# Reading a nanobody interface, step by step

The target is a bacterial DUF1330 domain-containing protein.

Target sequence: MAAYIIFDVEVTKPEMADDYLKLANESLTPFQSKTIVHGGVVEVLEGDWEPERVVVVEFESMEQARQWYMSPAYTKAKDILRRAASCNVILIEGV

Starting nanobody, numbered sequentially along the chain: QVQLVESGGGLVQAGDSLRLSCAASGLTGYIGLSGWFRQAPGREREFVASITKGRKRTYGTDSVKGRFAISRDNAKNTMYLQMNSLKPEDTAVYYCAADDLSLYRYGWDYWGQGTQVTVSS

All structures and binding outcomes here come from computational prediction, and none is measured.

## Step 1: G32S/D99S

With the starting design as the baseline, G32S/D99S lowers predicted affinity. Originally, Gly32 in the binder's CDR1 grazes target Glu52, and Asp99 in CDR3 forms a salt bridge with target Arg53. Serine cannot supply that charge, which may explain the loss, but the variant has no reliable modelled pose in which to check.

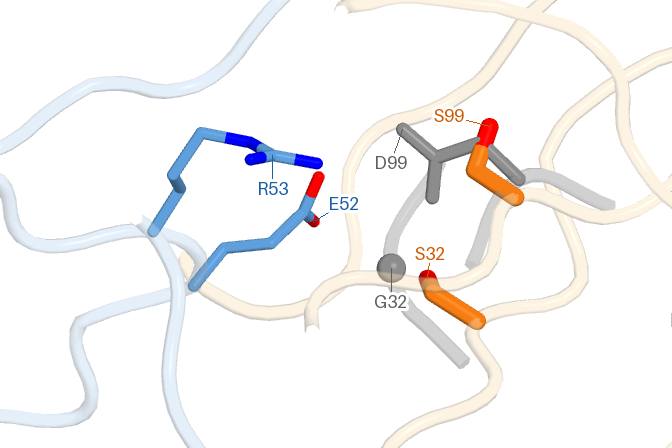
G32S/D99S near target Glu52 and Arg53, with old side chains gray, new ones orange and target residues blue. Only one of the repeated predictions is pictured each time, with dashes for its possible hydrogen bonds; only those that persist from model to model count as bonds in the text.

## Step 2: R55K/R57S

Predicted binding under R55K/R57S is preserved. In CDR2, binder Arg55 pairs with target Asp8 and Glu10, while binder Arg57 also pairs with Glu10. Neither replacement holds a stable contact, and the contacts do not explain why this costs so little. The starting design remains the current lead.

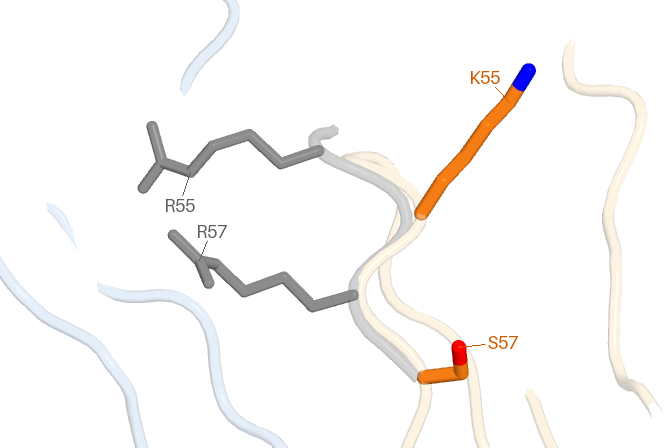
R55K/R57S with the old binder laid onto the new pose, and no target residue close enough to draw.

## Step 3: K53N/Y106K

The prediction places K53N/Y106K far below the current lead. Binder Lys53 in CDR2 hydrogen-bonds through its backbone to target Glu52. Binder Tyr106 in CDR3 nestles among target Val11, Pro14, Ala17, Asp18, Leu21 and Arg53. Putting a charged lysine into this largely nonpolar pocket is the likelier problem, though the variant's placement is uncertain.

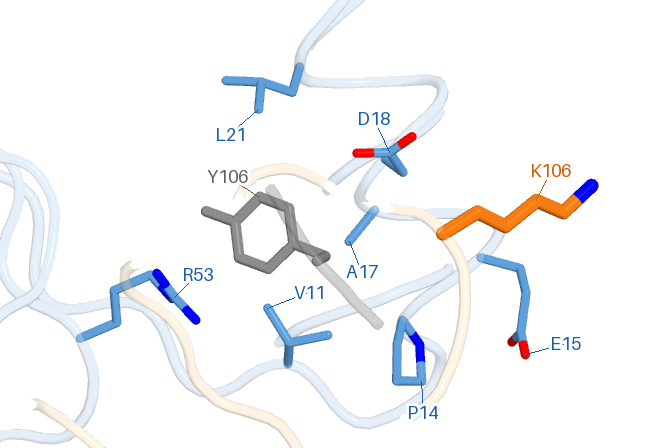
Y106K laid onto the earlier design's pose, beside target Val11, Pro14, Ala17, Asp18, Leu21 and Arg53.

## Step 4: Y104P/Y106F

When Y104P/Y106F is introduced, modelled binding is essentially unchanged. In CDR3, binder Pro104 keeps tyrosine's contact with target His38 but loses Leu21. Binder Phe106 retains most of the pocket contacts and the backbone hydrogen bond to target Asp18. The ring therefore seems to matter more than the hydroxyl. The current lead stays.

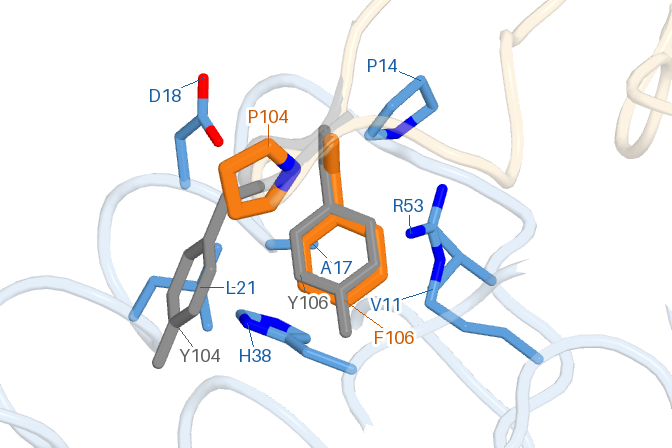
Y104P/Y106F with target Val11, Pro14, Leu21, His38 and Arg53.

## Step 5: G32L/S102A

Here's the takeaway for G32L/S102A: predicted binding deteriorates sharply. Binder Gly32 and Ser102 only brush target Glu52 and Gly40, respectively, and the variant yields no trustworthy pose. Both replacements of Gly32 so far accompany losses, so CDR1 may need glycine's small size or flexibility, although neither is tested alone.

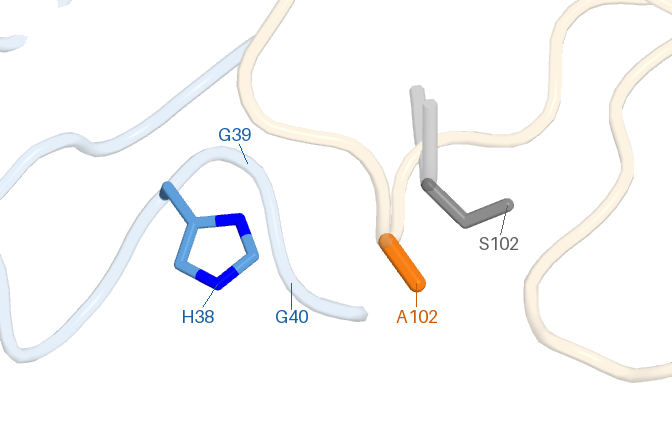
S102A beside target His38, Gly39 and Gly40.

## Step 6: G29L/G54R

There is reason to expect that G29L/G54R makes binding weaker. Binder Gly29 in CDR1 lies at the edge of target Val41, and binder Gly54 in CDR2 makes a backbone hydrogen bond to target Glu52. Arginine might seem suited to that acidic neighborhood, but without a dependable pose the cause of the decline remains open.

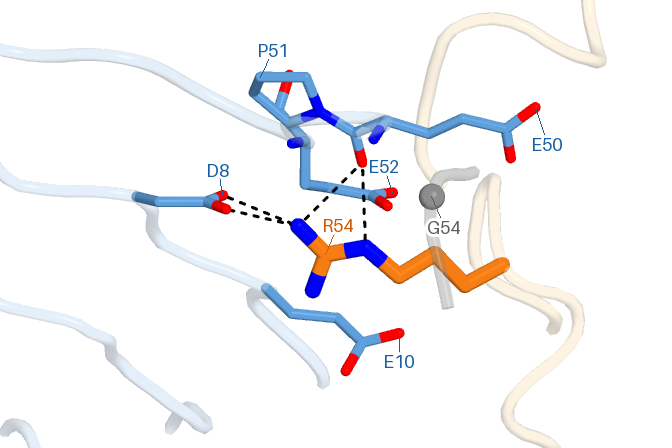
G54R near target Asp8, Glu10, Glu50 and Glu52.

## Step 7: L33F/G107S

Against the current lead, L33F/G107S keeps predicted affinity at baseline and is not adopted. In CDR1, binder Phe33 still rests on target Val11 and Pro14, but gives up leucine's contacts with Thr12 and Glu52. Binder Ser107 in CDR3 loses a marginal touch on target Pro14. Another hydrophobic side chain apparently serves at position 33.

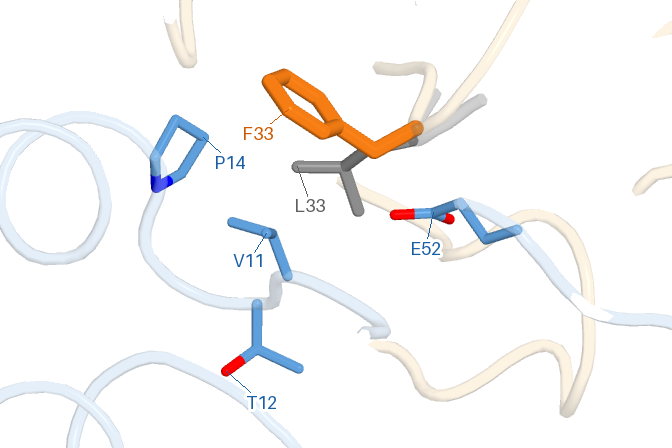
L33F against target Val11, Thr12, Pro14 and Glu52.

## Step 8: G54N/L101I

Predicted binding under G54N/L101I is improved, and this becomes the current lead. Binder Asn54 keeps the backbone bond to target Glu52 and adds hydrogen bonds to Glu10 and the Glu50 backbone. In CDR3, binder Ile101 retains leucine's backbone pairing with target Gly40 and now leans on Gly40 instead of Arg53. The new polar bonds plausibly help, even as binder Arg55 loses its bridge to target Asp8, but the two replacements share the credit.

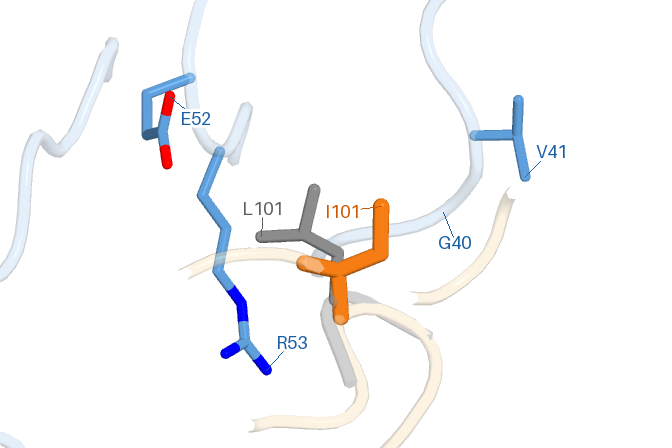
L101I among target Gly40, Val41, Glu52 and Arg53.

## Step 9: G32L/Y104F

Computation ranks G32L/Y104F far below the current lead. Beforehand, binder Gly32 skims target Glu52 and binder Tyr104 lies against target His38; afterward, no pose is reliable. Since position 104 has tolerated proline and G32L appears in two large losses, the leucine is the stronger suspect.

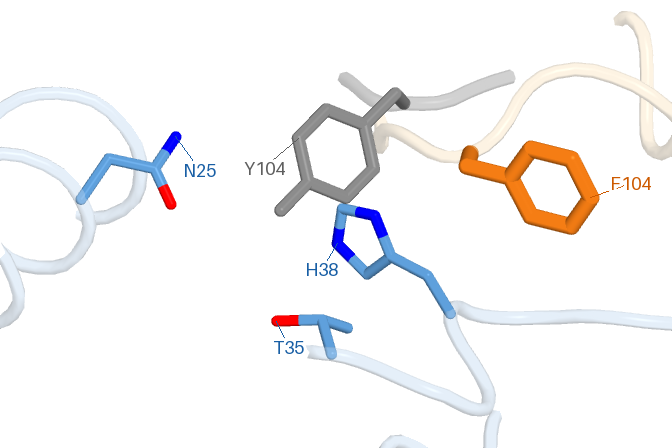
Y104F near target Asn25, Thr35 and His38.

## Step 10: G29E/D99E

When G29E/D99E enters the current lead, modelled binding improves, and both replacements carry forward. Binder Glu29 settles against target Val41, which glycine hardly reached. Binder Glu99 keeps the salt bridge with target Arg53 using a side chain one carbon longer. Either the added contact or a more comfortable reach could account for the gain.

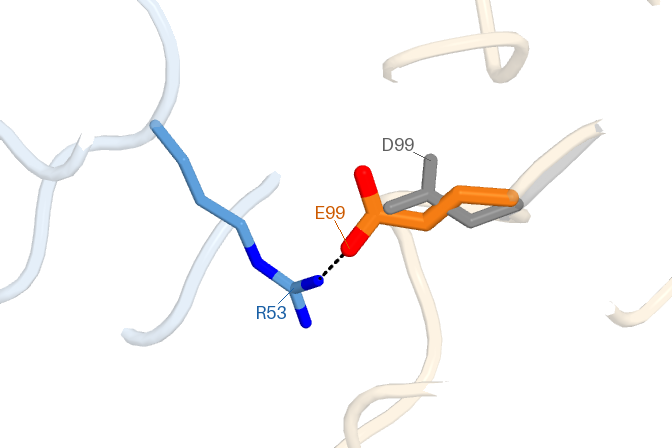
D99E beside target Arg53.

## Step 11: E99R/R105P

The lesson of E99R/R105P is that predicted binding falls steeply. In the current lead, target Arg53 engages both the charge of binder Glu99 and the backbone of binder Arg105. Arg99 would face a like charge, while Pro105 removes a backbone NH and constrains CDR3. Either could be disruptive, and the variant cannot be placed with confidence.

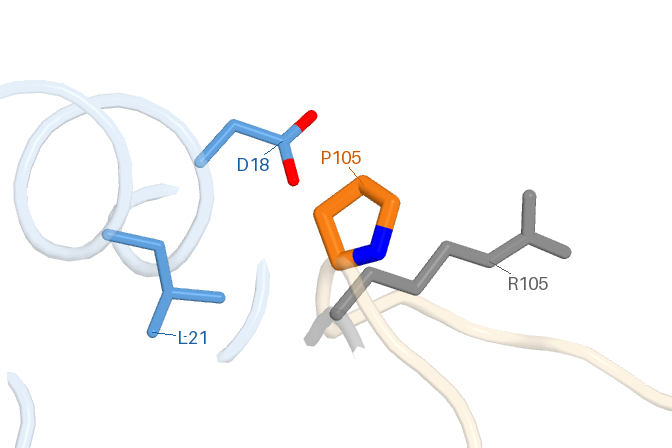
R105P near target Asp18 and Leu21.

## Step 12: Y59F/Y106W

We can expect Y59F/Y106W to make binding much weaker. Binder Phe59 in CDR2 gains a contact with target Thr12 that tyrosine lacked. Binder Trp106 reaches target Val9, Tyr20 and Leu81, but loses Pro14, His38 and Asp18, including the backbone hydrogen bond. The larger ring may be unable to sit as tyrosine does.

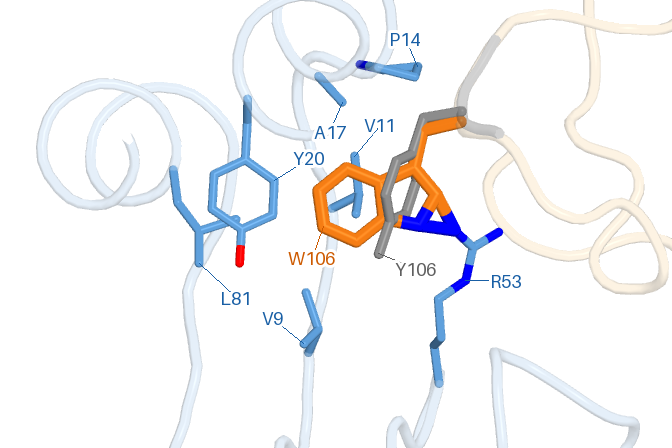
Y106W among target Val9, Val11, Ala17, Tyr20, Arg53 and Leu81.

## Step 13: L33Q/S102N

Relative to the current lead, L33Q/S102N lowers predicted affinity. Binder Gln33 trades leucine's packing on target Val11 and Pro14 for a hydrogen bond to the Val11 backbone. Binder Asn102 only grazes target Gly39 and Gly40, where serine had no stable contact. A polar bond seems a poor substitute for covering this nonpolar patch.

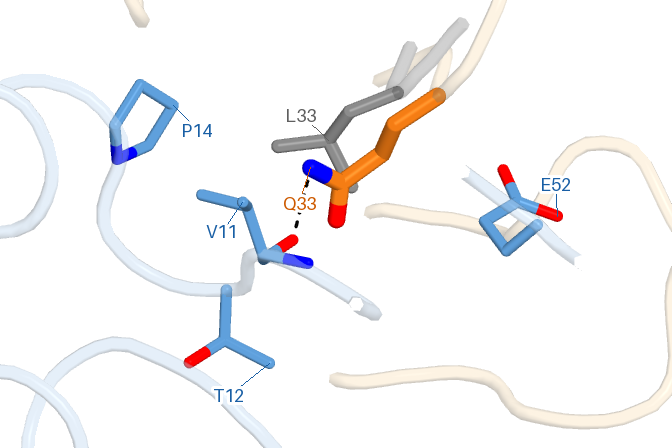
L33Q beside target Val11, Thr12 and Pro14.

## Step 14: K56G/D109A

Modelled binding under K56G/D109A is improved, making this the current lead. Position 56 in the binder's CDR2 is marginal before and after, and position 109 in CDR3 has no lasting target contact. Nearby, binder Thr52 gains a hydrogen bond to target Glu52, and binder Asn54 gains one to the target's Pro51 backbone while losing Glu10. The benefit may be indirect, perhaps through glycine letting CDR2 resettle.

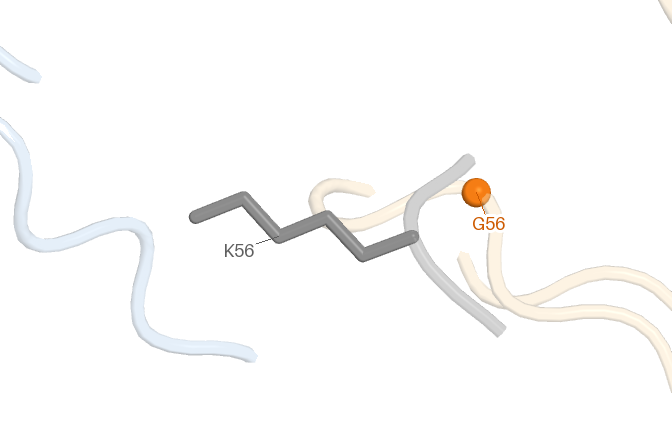
K56G with the old binder laid onto the new pose, and no target residue near enough to draw.

## Step 15: L33M/R55W

The prediction puts L33M/R55W well below the current lead, by a large margin. Binder Met33 keeps target Val11 and Pro14 but loses Thr12. Binder Trp55 lies along target Val44, Glu50 and Glu52, yet cannot make arginine's salt bridges to Asp8 and Glu10. Here, extra surface apparently does not compensate for the missing charge.

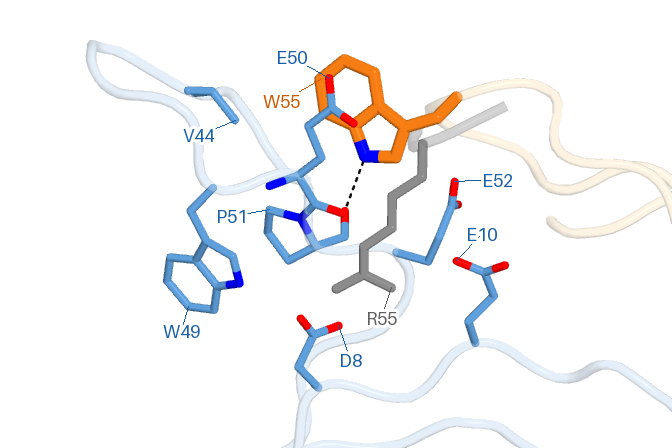
R55W with target Asp8, Glu10, Val44, Glu50 and Glu52.

## Step 16: R55H/W108L

When R55H/W108L is introduced, predicted binding is greatly weakened. Binder His55, shorter and mostly neutral, hydrogen-bonds to target Glu50 and Glu52 but loses both salt bridges. In CDR3, binder Leu108 gives up tryptophan's packing on target Pro14 and its hydrogen bond to Glu15. Both losses could contribute.

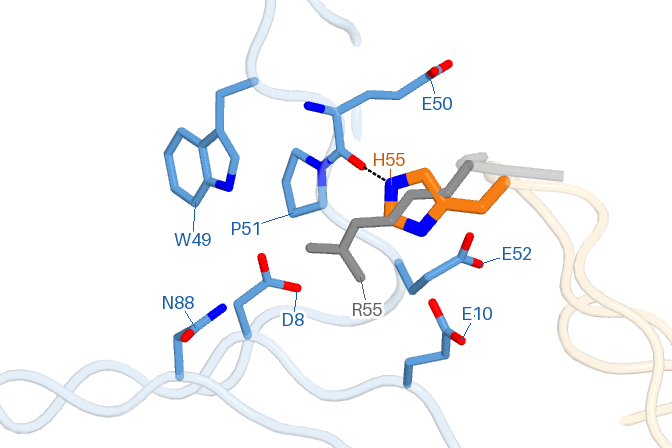
R55H near target Asp8, Glu10, Glu50 and Glu52.

## Step 17: N54S/Y104E

The takeaway for N54S/Y104E is that modelled binding holds steady, so the current lead stands. Binder Ser54 preserves asparagine's hydrogen bonds to target Pro51 and Glu52, suggesting that a small polar residue suffices. Binder Glu104 keeps target His38 while losing Leu21 and Asn25, so those two contacts appear dispensable.

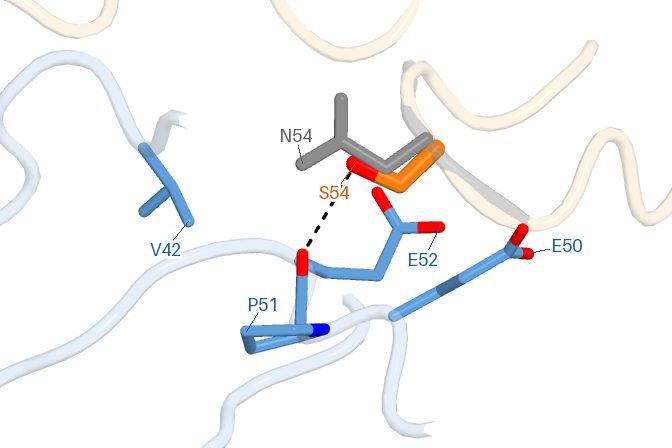
N54S beside target Val42, Glu50, Pro51 and Glu52.

## Step 18: R55K/G107A

There is reason to expect weaker binding from R55K/G107A. Binder Ala107 remains peripheral, just touching target Pro14. Binder Lys55 keeps only the backbone bond to target Glu52, suggesting that charge alone cannot reproduce arginine's branched hydrogen bonding. R55K was tolerated in step 2, but arginine now also engages target Glu50 and Glu52 and may have more to lose.

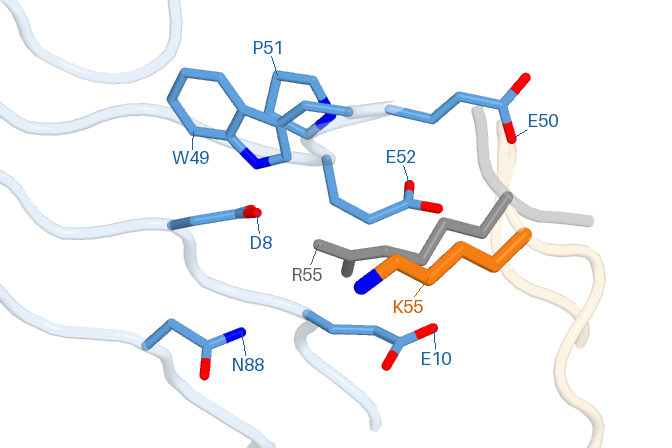
R55K near target Asp8, Glu10, Glu50 and Glu52.

## Step 19: N54L/Y106W

With the current lead as the baseline, N54L/Y106W sharply lowers predicted affinity. Binder Leu54 exchanges the hydrogen bond to target Pro51 for packing against Val42, Glu50 and Glu52. Binder Trp106 again reaches target Val9, Tyr20 and Leu81 while losing Pro14, Asp18 and His38, and here Leu21 too. The repeated pattern points toward tryptophan, though leucine may contribute.

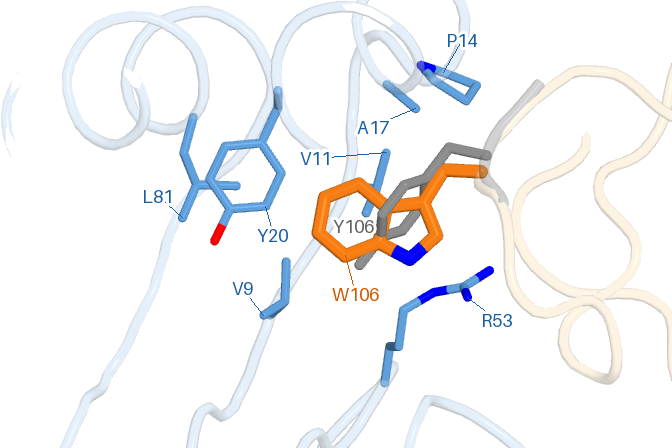
Y106W with target Val9, Val11, Ala17, Tyr20, Arg53 and Leu81.

## The resulting design

The best design overall comes from step 14 and carries G29E/G54N/K56G/D99E/L101I/D109A. It is predicted to bind far better than the start, with moderate confidence in the modelled interface.

Final sequence: QVQLVESGGGLVQAGDSLRLSCAASGLTEYIGLSGWFRQAPGREREFVASITKNRGRTYGTDSVKGRFAISRDNAKNTMYLQMNSLKPEDTAVYYCAAEDISLYRYGWAYWGQGTQVTVSS

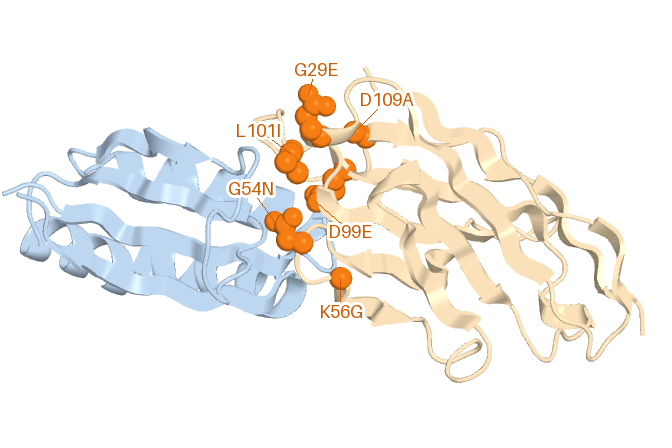
The whole final complex, with the target pale blue, the binder pale orange and side chains that differ from the start as orange spheres.

## What this target wants from a binder

The predictions favor a tyrosine or phenylalanine at binder position 106, filling the pocket between the target's helical Pro14, Ala17 and Leu21 and its strand residues Val11 and Arg53. They also favor a hydrophobic residue at binder position 33 over target Val11 and Pro14, and keeping binder Trp108 beside target Pro14 and Glu15.

Around that core, they favor an acidic residue at binder position 99 to meet target Arg53, with binder Ile101 packing nearby. On the target's acidic face, the preference is for arginine at binder position 55 toward Asp8 and Glu10, and a small polar residue at position 54 along the target's Glu50 to Glu52 loop. Glycine at binder position 56 accompanies a gain, while position 104 is comparatively forgiving.

The predictions discourage replacing binder Gly32, putting lysine or tryptophan at 106, removing or reversing the charge at 99, making 33 polar, adding bulk at 54, and exchanging Arg55 in the final design. Because every replacement is tested with a partner, these preferences remain inferences, best supported where a pattern repeats.